# A nanobody against S100-A11

The surface this nanobody covered on rodent S100-A11, a small calcium-binding protein, is mostly helical, with a short loop at one side and charged residues around a hydrophobic patch. All structures and effects on binding here were predicted rather than measured, and may be mistaken.

Target: MPTETERCIESLIAVFQKYSGKDGNNTQLSKTEFLSFMNTELAAFTKNQKDPGVLDRMMKKLDLNCDGQLDFQEFLNLIGGLAIACHDSFIQTSQKRI

Starting nanobody: QVQLVESGGGSVQAGGSLRLSCAASGQTDSIYVVGWFRQAPGKEREGVAALGTRGGNTYYADSVKGRFTVSLDNAKNTVYLQMNSLKPEDTALYYCAAGRFSRGFVFFEIFYSYWGQGTQVTVSA

Folding the sequences together gives this model.
């Protein structure tokens, strides 16, 4: 039986493959597939952005090898960044400001 | 809700200095990062400088390192951008933005839920 963490990892892989597999290359997300993923799965982060170029600039920053597509490692970098941003919001702990 | 108001923009000759201010009001305890972005005519909006409100870490775009300094005055809920040695290519509409902090991703615009209306900076040759 997979552990809860293993199920979370399997779910991330499944989501990546769901969106990357639409063009037959399930090892990478195209720009169109990335936009579909963001607007479907992460709409809470995108719905309040007024600038339509935000997702395009985001993809360019994630695309470390500059091939115009996102591989699984680059996808996980995004997930990690989102998790950190969300985690800080949940910690309600007092942290020093400068 | 958080409101952000930029001020301090204006016109200056190359080599000059300006200090931008970003005054925050409302539920400011929910702000974990303040960032400065800019958009020049015909160009995409880009990150300039950012400051994490909990740890005080600062981040700069390569094009402004050594010339711009971001700082925070907690008592006034105000973030400053000191811009020195200004160049004509710094001409842009400068936005203050606030949101969630994610190290390594401080210039990802999706993490900024609150945006000011912008203040114009014009640097003449």
């Amino acid at each position: 039986m997979p552990t809860e963490t293993e199920r979370c990892i399997e779910s991330l892989i499944a989501v990546f493959q769901k969106y990357s597999g639409k063009d037959g290359n399930n090892t990478q997300l195209s720009k169109t597939e990335f936009l579909s993923f963001m607007n479907t799965e992460l709409a809470a982060f995108t719905k309040n952005q007024k600038d339509p170029g935000v997702l395009d600039r985001m993809m360019k920053k994630l695309d470390l090898n500059c091939d115009g597509q996102l591989d699984f490692q680059e996808f996980l970098n995004l997930i990690g960044g989102l998790a950190i941003a969300c985690h800080d919001s949940f910690i309600q702990t007092s942290q020093k400001r400068i | 809700q958080v409101q952000l108001v930029e001020s301090g923009g204006g016109s200056v000759q190359a080599g000059g200095s300006l200090r931008l201010s970003c005054a925050a009001s409302g539920q400011t305890d929910s702000i974990y990062v303040v960032g400065w972005f800019r958009q020049a005519p015909g160009k995409e909006r880009e990150g300039v400088a950012a400051l994490g409100t909990r740890g005080g870490n600062t981040y700069y775009a390569d094009s402004v390192k050594g010339r711009f300094t971001v700082s925070l005055d907690n008592a006034k809920n105000t973030v400053y951008l000191q811009m020195n040695s200004l160049k004509p290519e710094d001409t842009a509409l400068y936005y203050c933005a606030a949101g969630r902090f994610s190290r390594g991703f401080v210039f990802f615009e999706i993490f900024y839920s609150y945006w000011g209306q912008g203040t114009q900076v014009t640097v003449s040759a």

Numbering runs sequentially along each chain, not by an antibody scheme. Every substitution was in the nanobody, and each round was built on and compared with the running best.

## CDR3 and the hydrophobic patch

Round 1 combined Phe101Gln, Phe108Ala and Glu109Ala in CDR3, the third binding loop. Phe101 had grazed the target, Phe108 lay against target Met58, Lys61 and Leu62, and Glu109 formed a salt bridge with target Arg57. Predicted binding was greatly reduced. No reliable complex emerged, perhaps because the alanines gave up both packing and charge pairing.

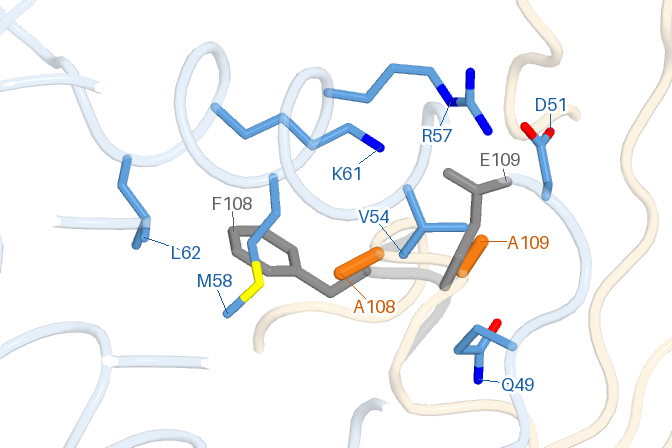
Glu109Ala and Phe108Ala overlaid on the earlier pose near target Arg57, Met58 and Lys61, with old side chains gray, new ones orange and target residues blue. Throughout, dashed lines are the polar contacts of just the one model drawn; the text follows the consensus of the predictions, so the two can differ.

Round 2 tried Ser102Asp, Gly104Phe, Glu109Asp and Ile110Phe. Ser102 had hydrogen-bonded to the backbone of target Gly81, Gly104 had no steady contact, Glu109 paired with target Arg57, and Ile110 rested on target Met58. The variant was predicted to bind far worse. Its placement was uncertain, but added bulk or a shorter acid could have spoiled the fit.

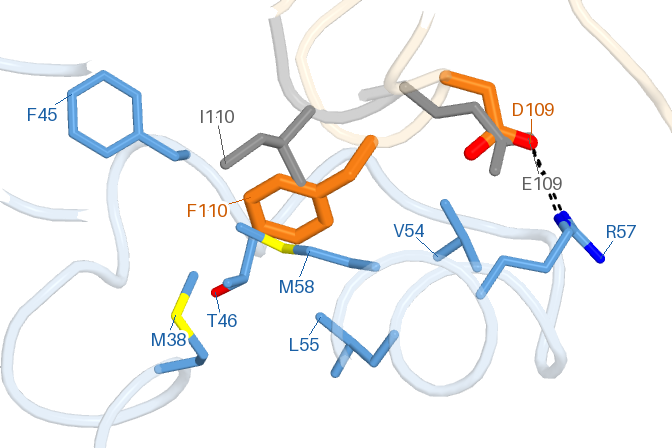
Ile110Phe and Glu109Asp near target Phe45, Arg57 and Met58.

Round 3 brought Arg100Ile, Ser102Asp and Phe111Tyr. All three original residues had touched target Ala85, and Phe111 also met Gly81 and Leu82. The predicted effect was strongly negative, with no dependable pose. A carboxylate or an extra hydroxyl may have been costly to bury on this nonpolar surface.

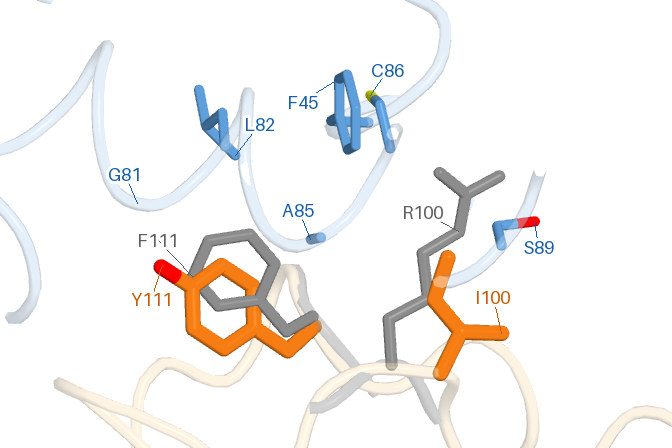
Phe111Tyr and Arg100Ile near target Gly81, Leu82 and Ala85.

Round 4 made Phe101Arg, Phe105Trp, Phe108Tyr and Phe111Leu. Phe101 had been marginal, while Phe105 covered target Asn77 and Gly81, Phe108 the Met58 region, and Phe111 the Leu82 region. Predicted binding improved, making this the running best. Trp105 spread across target Met58, Leu62, Leu78, Gly81 and Leu82. Tyr108 kept Met58 and Lys61, Leu111 kept only Ala85, and Arg101 remained peripheral. The smaller leucine plausibly made room for the broad indole, though no substitution was isolated and new hydrogen bonds also appeared near the target's C-terminus.

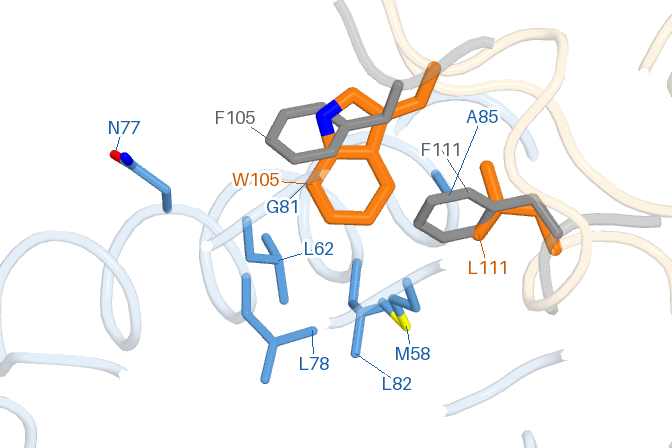
Phe105Trp and Phe111Leu near target Met58, Leu78 and Leu82.

## CDR1, CDR2 and the flanks of the patch

Round 5 introduced Tyr32Lys in CDR1, with Ser102Tyr and Tyr108Phe. Tyr32 had contacted target Ser89 and Gln92, Ser102 sat against Gly81, Ile84 and Ala85, and Tyr108 met Met58 and Lys61. These changes were expected to hurt badly. The pose became unreliable, possibly because a ring could not fit where serine had nestled.

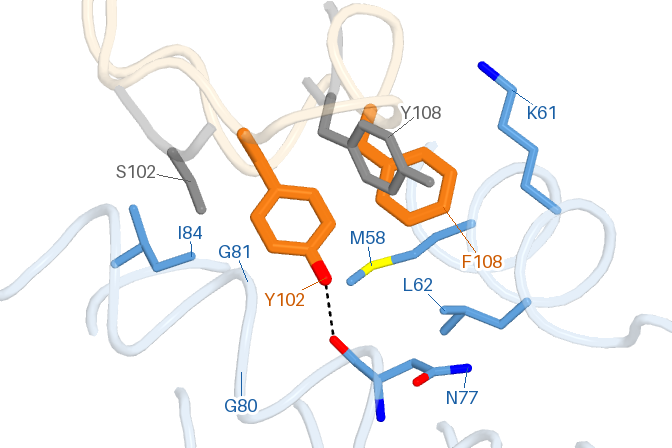
Ser102Tyr and Tyr108Phe near target Gly81, Ile84 and Lys61.

Round 6 paired Tyr32Phe with Gly55Asn and Gly56Met in CDR2. Tyr32 had a hydrogen bond to the backbone of target Ser89, and the glycines only brushed target Ile98. The predicted effect was positive, and the trio was carried forward. Phe32 lost that bond but lay against target Asp88, Ser89 and Gln92, suggesting the hydroxyl was dispensable. Nanobody Arg100 gained target Phe45, while Asn55 and Met56 made no lasting contact and some C-terminal contacts disappeared. Credit could not be assigned to one change.

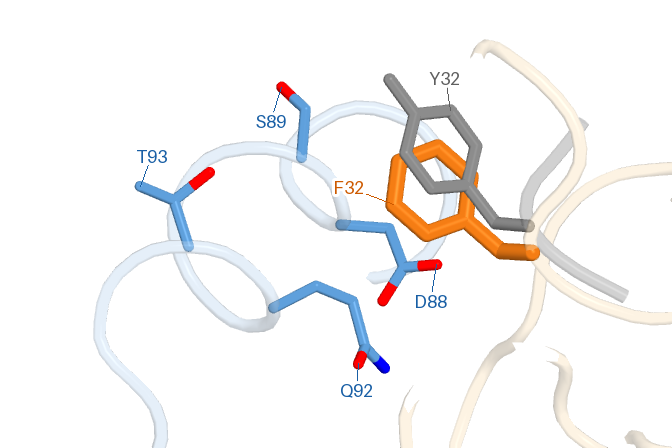
Tyr32Phe beside target Asp88, Ser89 and Gln92.

Round 7 tested Phe107Tyr alone, at a residue that now barely reached target Lys61. Predicted binding fell sharply, and no trustworthy pose remained. So faint a contact does not explain such a loss from one hydroxyl.

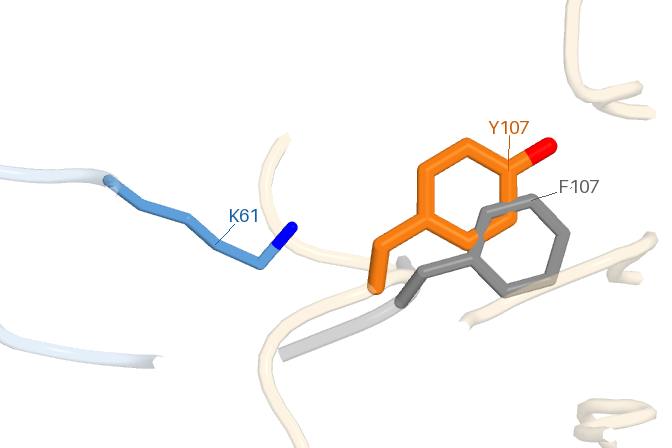
Phe107Tyr beside target Lys61.

Round 8 made only Phe32Leu, replacing the ring against target Asp88, Ser89 and Gln92. The variant was predicted to bind better and became the running best. Leucine kept the same neighbors, and nanobody Arg54 regained a hydrogen bond to the backbone of target Gln92. A smaller nonpolar side chain may have let the loops settle more comfortably against the helix.

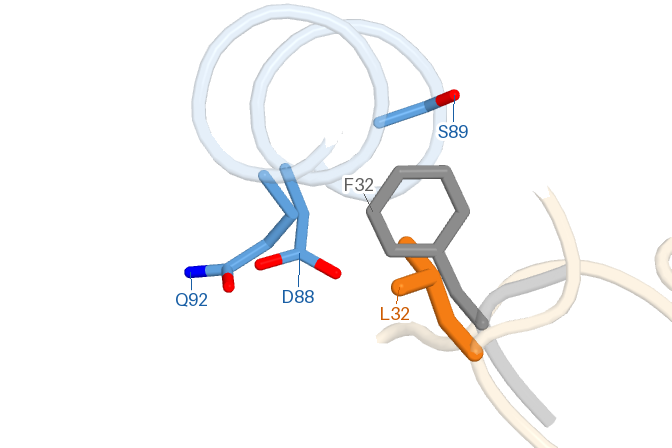
Phe32Leu beside target Asp88, Ser89 and Gln92.

## CDR3 from the target's loop to its helices

Round 9 combined Ser102Arg, Glu109Thr and Tyr112Lys. Ser102 had bonded to target Gly81, Glu109 paired with Arg57, and both Glu109 and Tyr112 made backbone hydrogen bonds to Gln49 in the target's loop. Predicted binding was much reduced, without a credible pose. Threonine could not retain the salt bridge, and arginine may have crowded the helix.

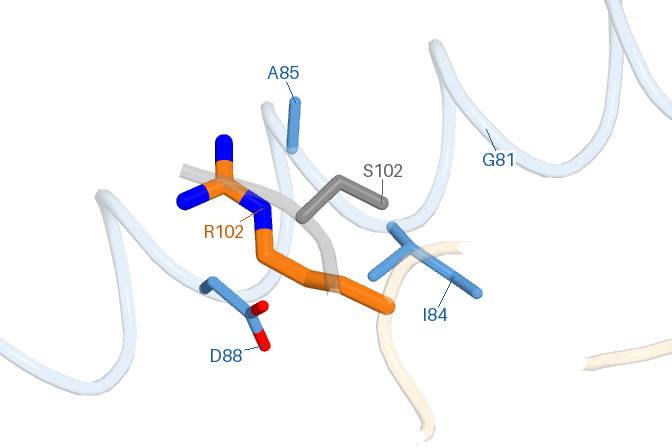
Ser102Arg near target Gly81, Ile84 and Ala85.

Round 10 tried Leu32Phe, Phe107Leu, Glu109Asp and Ser113Arg. Leu32 had rested around target Ser89 and Glu109 reached Arg57, while Phe107 and Ser113 skimmed Lys61 and Asn48, respectively. The set was expected to hurt considerably. No convincing complex formed. Aspartate keeps the charge but may have lacked the reach, and Leu32Phe undid the previous gain.

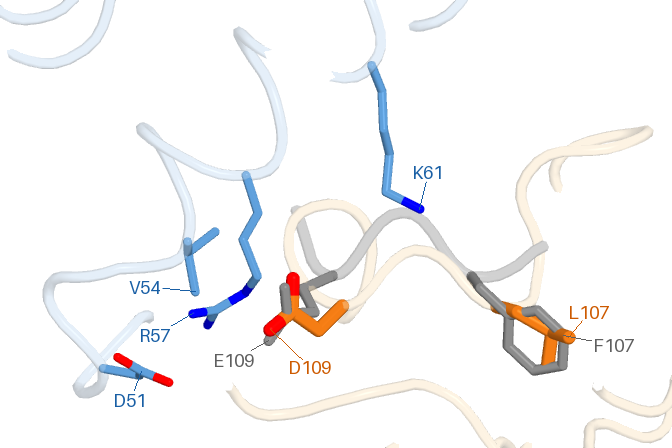
Glu109Asp and Phe107Leu overlaid on the earlier pose near target Asp51, Arg57 and Lys61.

Round 11 changed just Ile110Trp, where isoleucine had fitted against target Phe45, Thr46 and Met58. The predicted effect was large and negative. The pose was no longer dependable, probably because this hydrophobic recess had too little room for an indole.

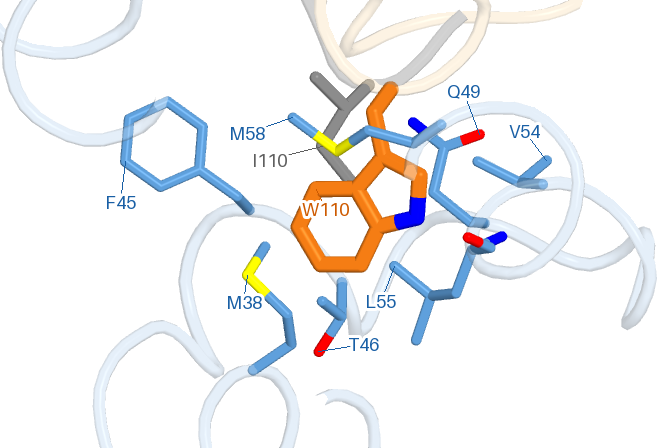
Ile110Trp overlaid on the earlier pose near target Phe45, Thr46 and Met58.

Round 12 joined Ser102Trp, Phe107Tyr and Ser113Gly. Ser102 had lain close to target Gly81, whereas the other two scarcely met the target. This variant was predicted to bind much worse and had no reliable placement. Tryptophan may have been too large, but Phe107Tyr had already produced a comparable loss alone.

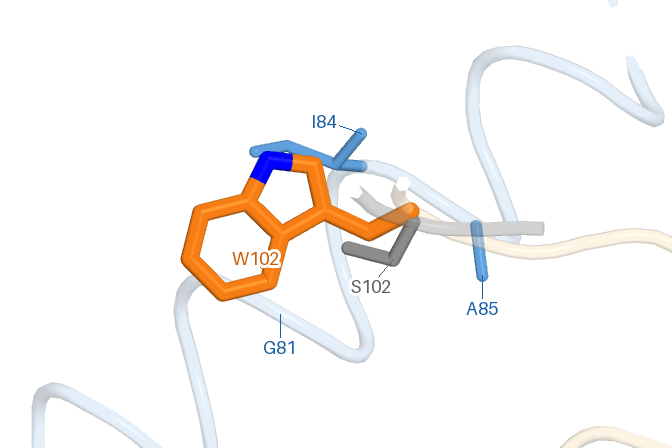
Ser102Trp near target Gly81, Ile84 and Ala85.

## The target's C-terminal helix and Lys61

Round 13 made Asp29Ser, Leu32Lys, Arg101Phe and Tyr108Phe. Asp29 had grazed target Thr93, Leu32 lay around Ser89, Arg101 by now formed a salt bridge with Asp88, and Tyr108 touched Lys61. Predicted binding dropped steeply, leaving the pose uncertain. Losing the bridge and putting charge at a packing position were both plausible causes.

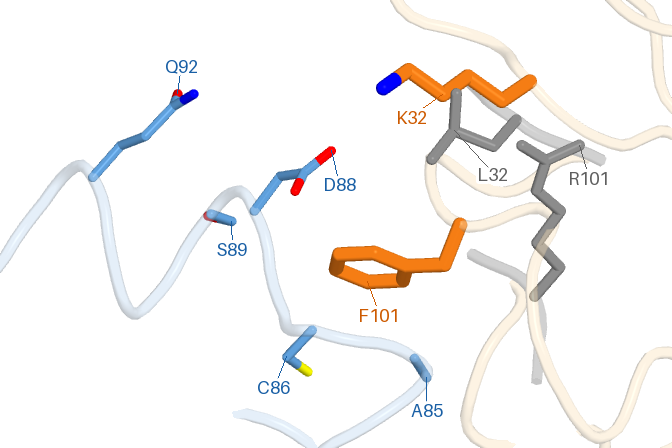
Arg101Phe and Leu32Lys near target Asp88, Ser89 and Gln92.

Round 14 tried Asp29Asn, Arg100Trp and Phe107Lys. Arg100 had stretched along target Phe45, Ala85 and Ser89, while the others made glancing contacts. The predicted effect was severely negative, with no secure pose. A rigid indole may not have followed the path of arginine's flexible chain, though the change at 107 could also have been responsible.

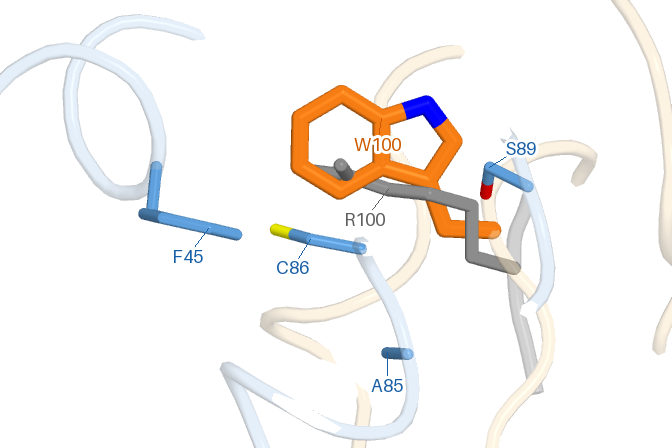
Arg100Trp near target Phe45, Ala85 and Ser89.

Round 15 combined Ser30Thr, Leu32Pro, Arg100Thr and Arg101Lys. Ser30 had brushed target Thr93, Leu32 covered Asp88, Ser89 and Gln92, Arg100 reached Phe45, and Arg101 paired with Asp88. Predicted binding was far poorer. A pose survived, in which Thr30 stayed marginal, Pro32 kept only target Gln92, Thr100 lost Phe45, and Lys101 made no salt bridge. The shorter side chains seemed to loosen the hold on this helix.

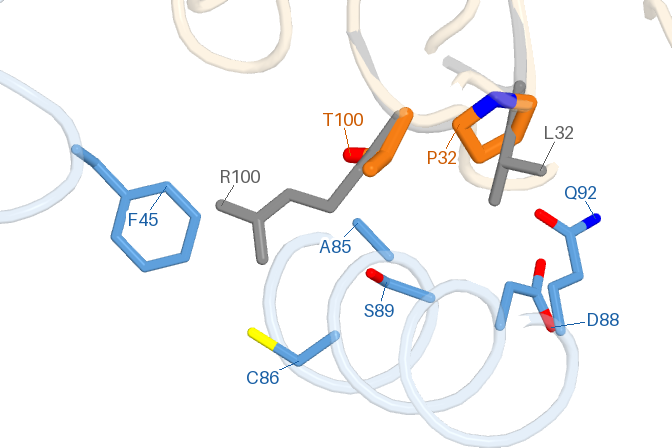
Arg100Thr and Leu32Pro near target Phe45, Ser89 and Gln92.

Round 16 tested Phe107Arg alone, again at the light contact with target Lys61. It was expected to hurt greatly, and gave no reliable complex. Charge repulsion would not account for the earlier tyrosine result, so phenylalanine may instead have supported the shape of CDR3.

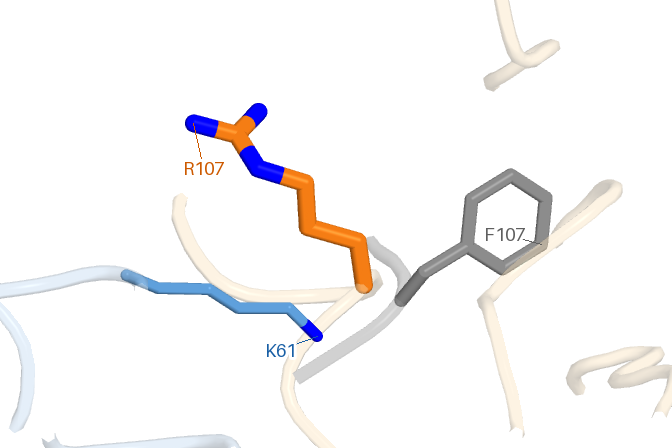
Phe107Arg beside target Lys61.

## The whole interface

The best design came from round 8 and was predicted to bind far better than the start, with a confidently modelled interface. It carried Tyr32Leu, Gly55Asn, Gly56Met, Phe101Arg, Phe105Trp, Phe108Tyr and Phe111Leu.

Final nanobody: QVQLVESGGGSVQAGGSLRLSCAASGQTDSILVVGWFRQAPGKEREGVAALGTRNMNTYYADSVKGRFTVSLDNAKNTVYLQMNSLKPEDTALYYCAAGRRSRGWVFYEILYSYWGQGTQVTVSA

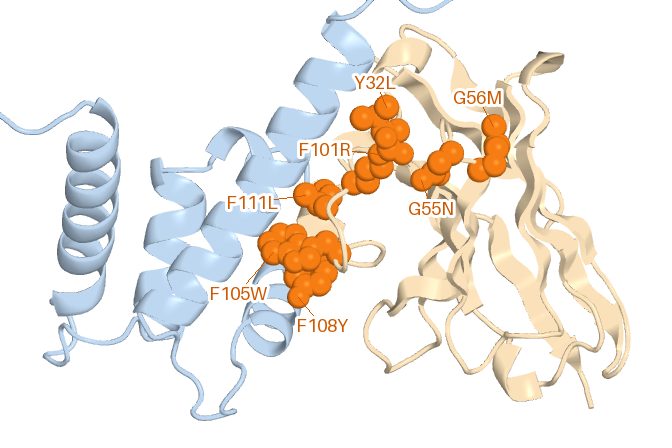
The final complex, with the target pale blue, the nanobody pale orange and side chains differing from the start as orange spheres.

The predictions favored a nonpolar center fitted by size: nanobody Trp105 over target Met58, Leu78 and Leu82, compact Leu111 and Ile110 beside it, small Ser102 against target Gly81, and Leu32 on the C-terminal helix. Around it they favored long side chains, with nanobody Arg100 reaching target Phe45, Arg101 pairing with Asp88, and Glu109 with Arg57. Framework Glu44 and Arg45 added salt bridges to target Lys60 and Asp51, but were never varied.

Single substitutions argued against tryptophan at nanobody position 110 and tyrosine or arginine at 107, where phenylalanine was preferred despite its slight contact. Combined substitutions, a weaker kind of evidence, argued against bulk or charge at 102, lysine or proline at 32, shortening Glu109, and replacing Arg100 or Arg101.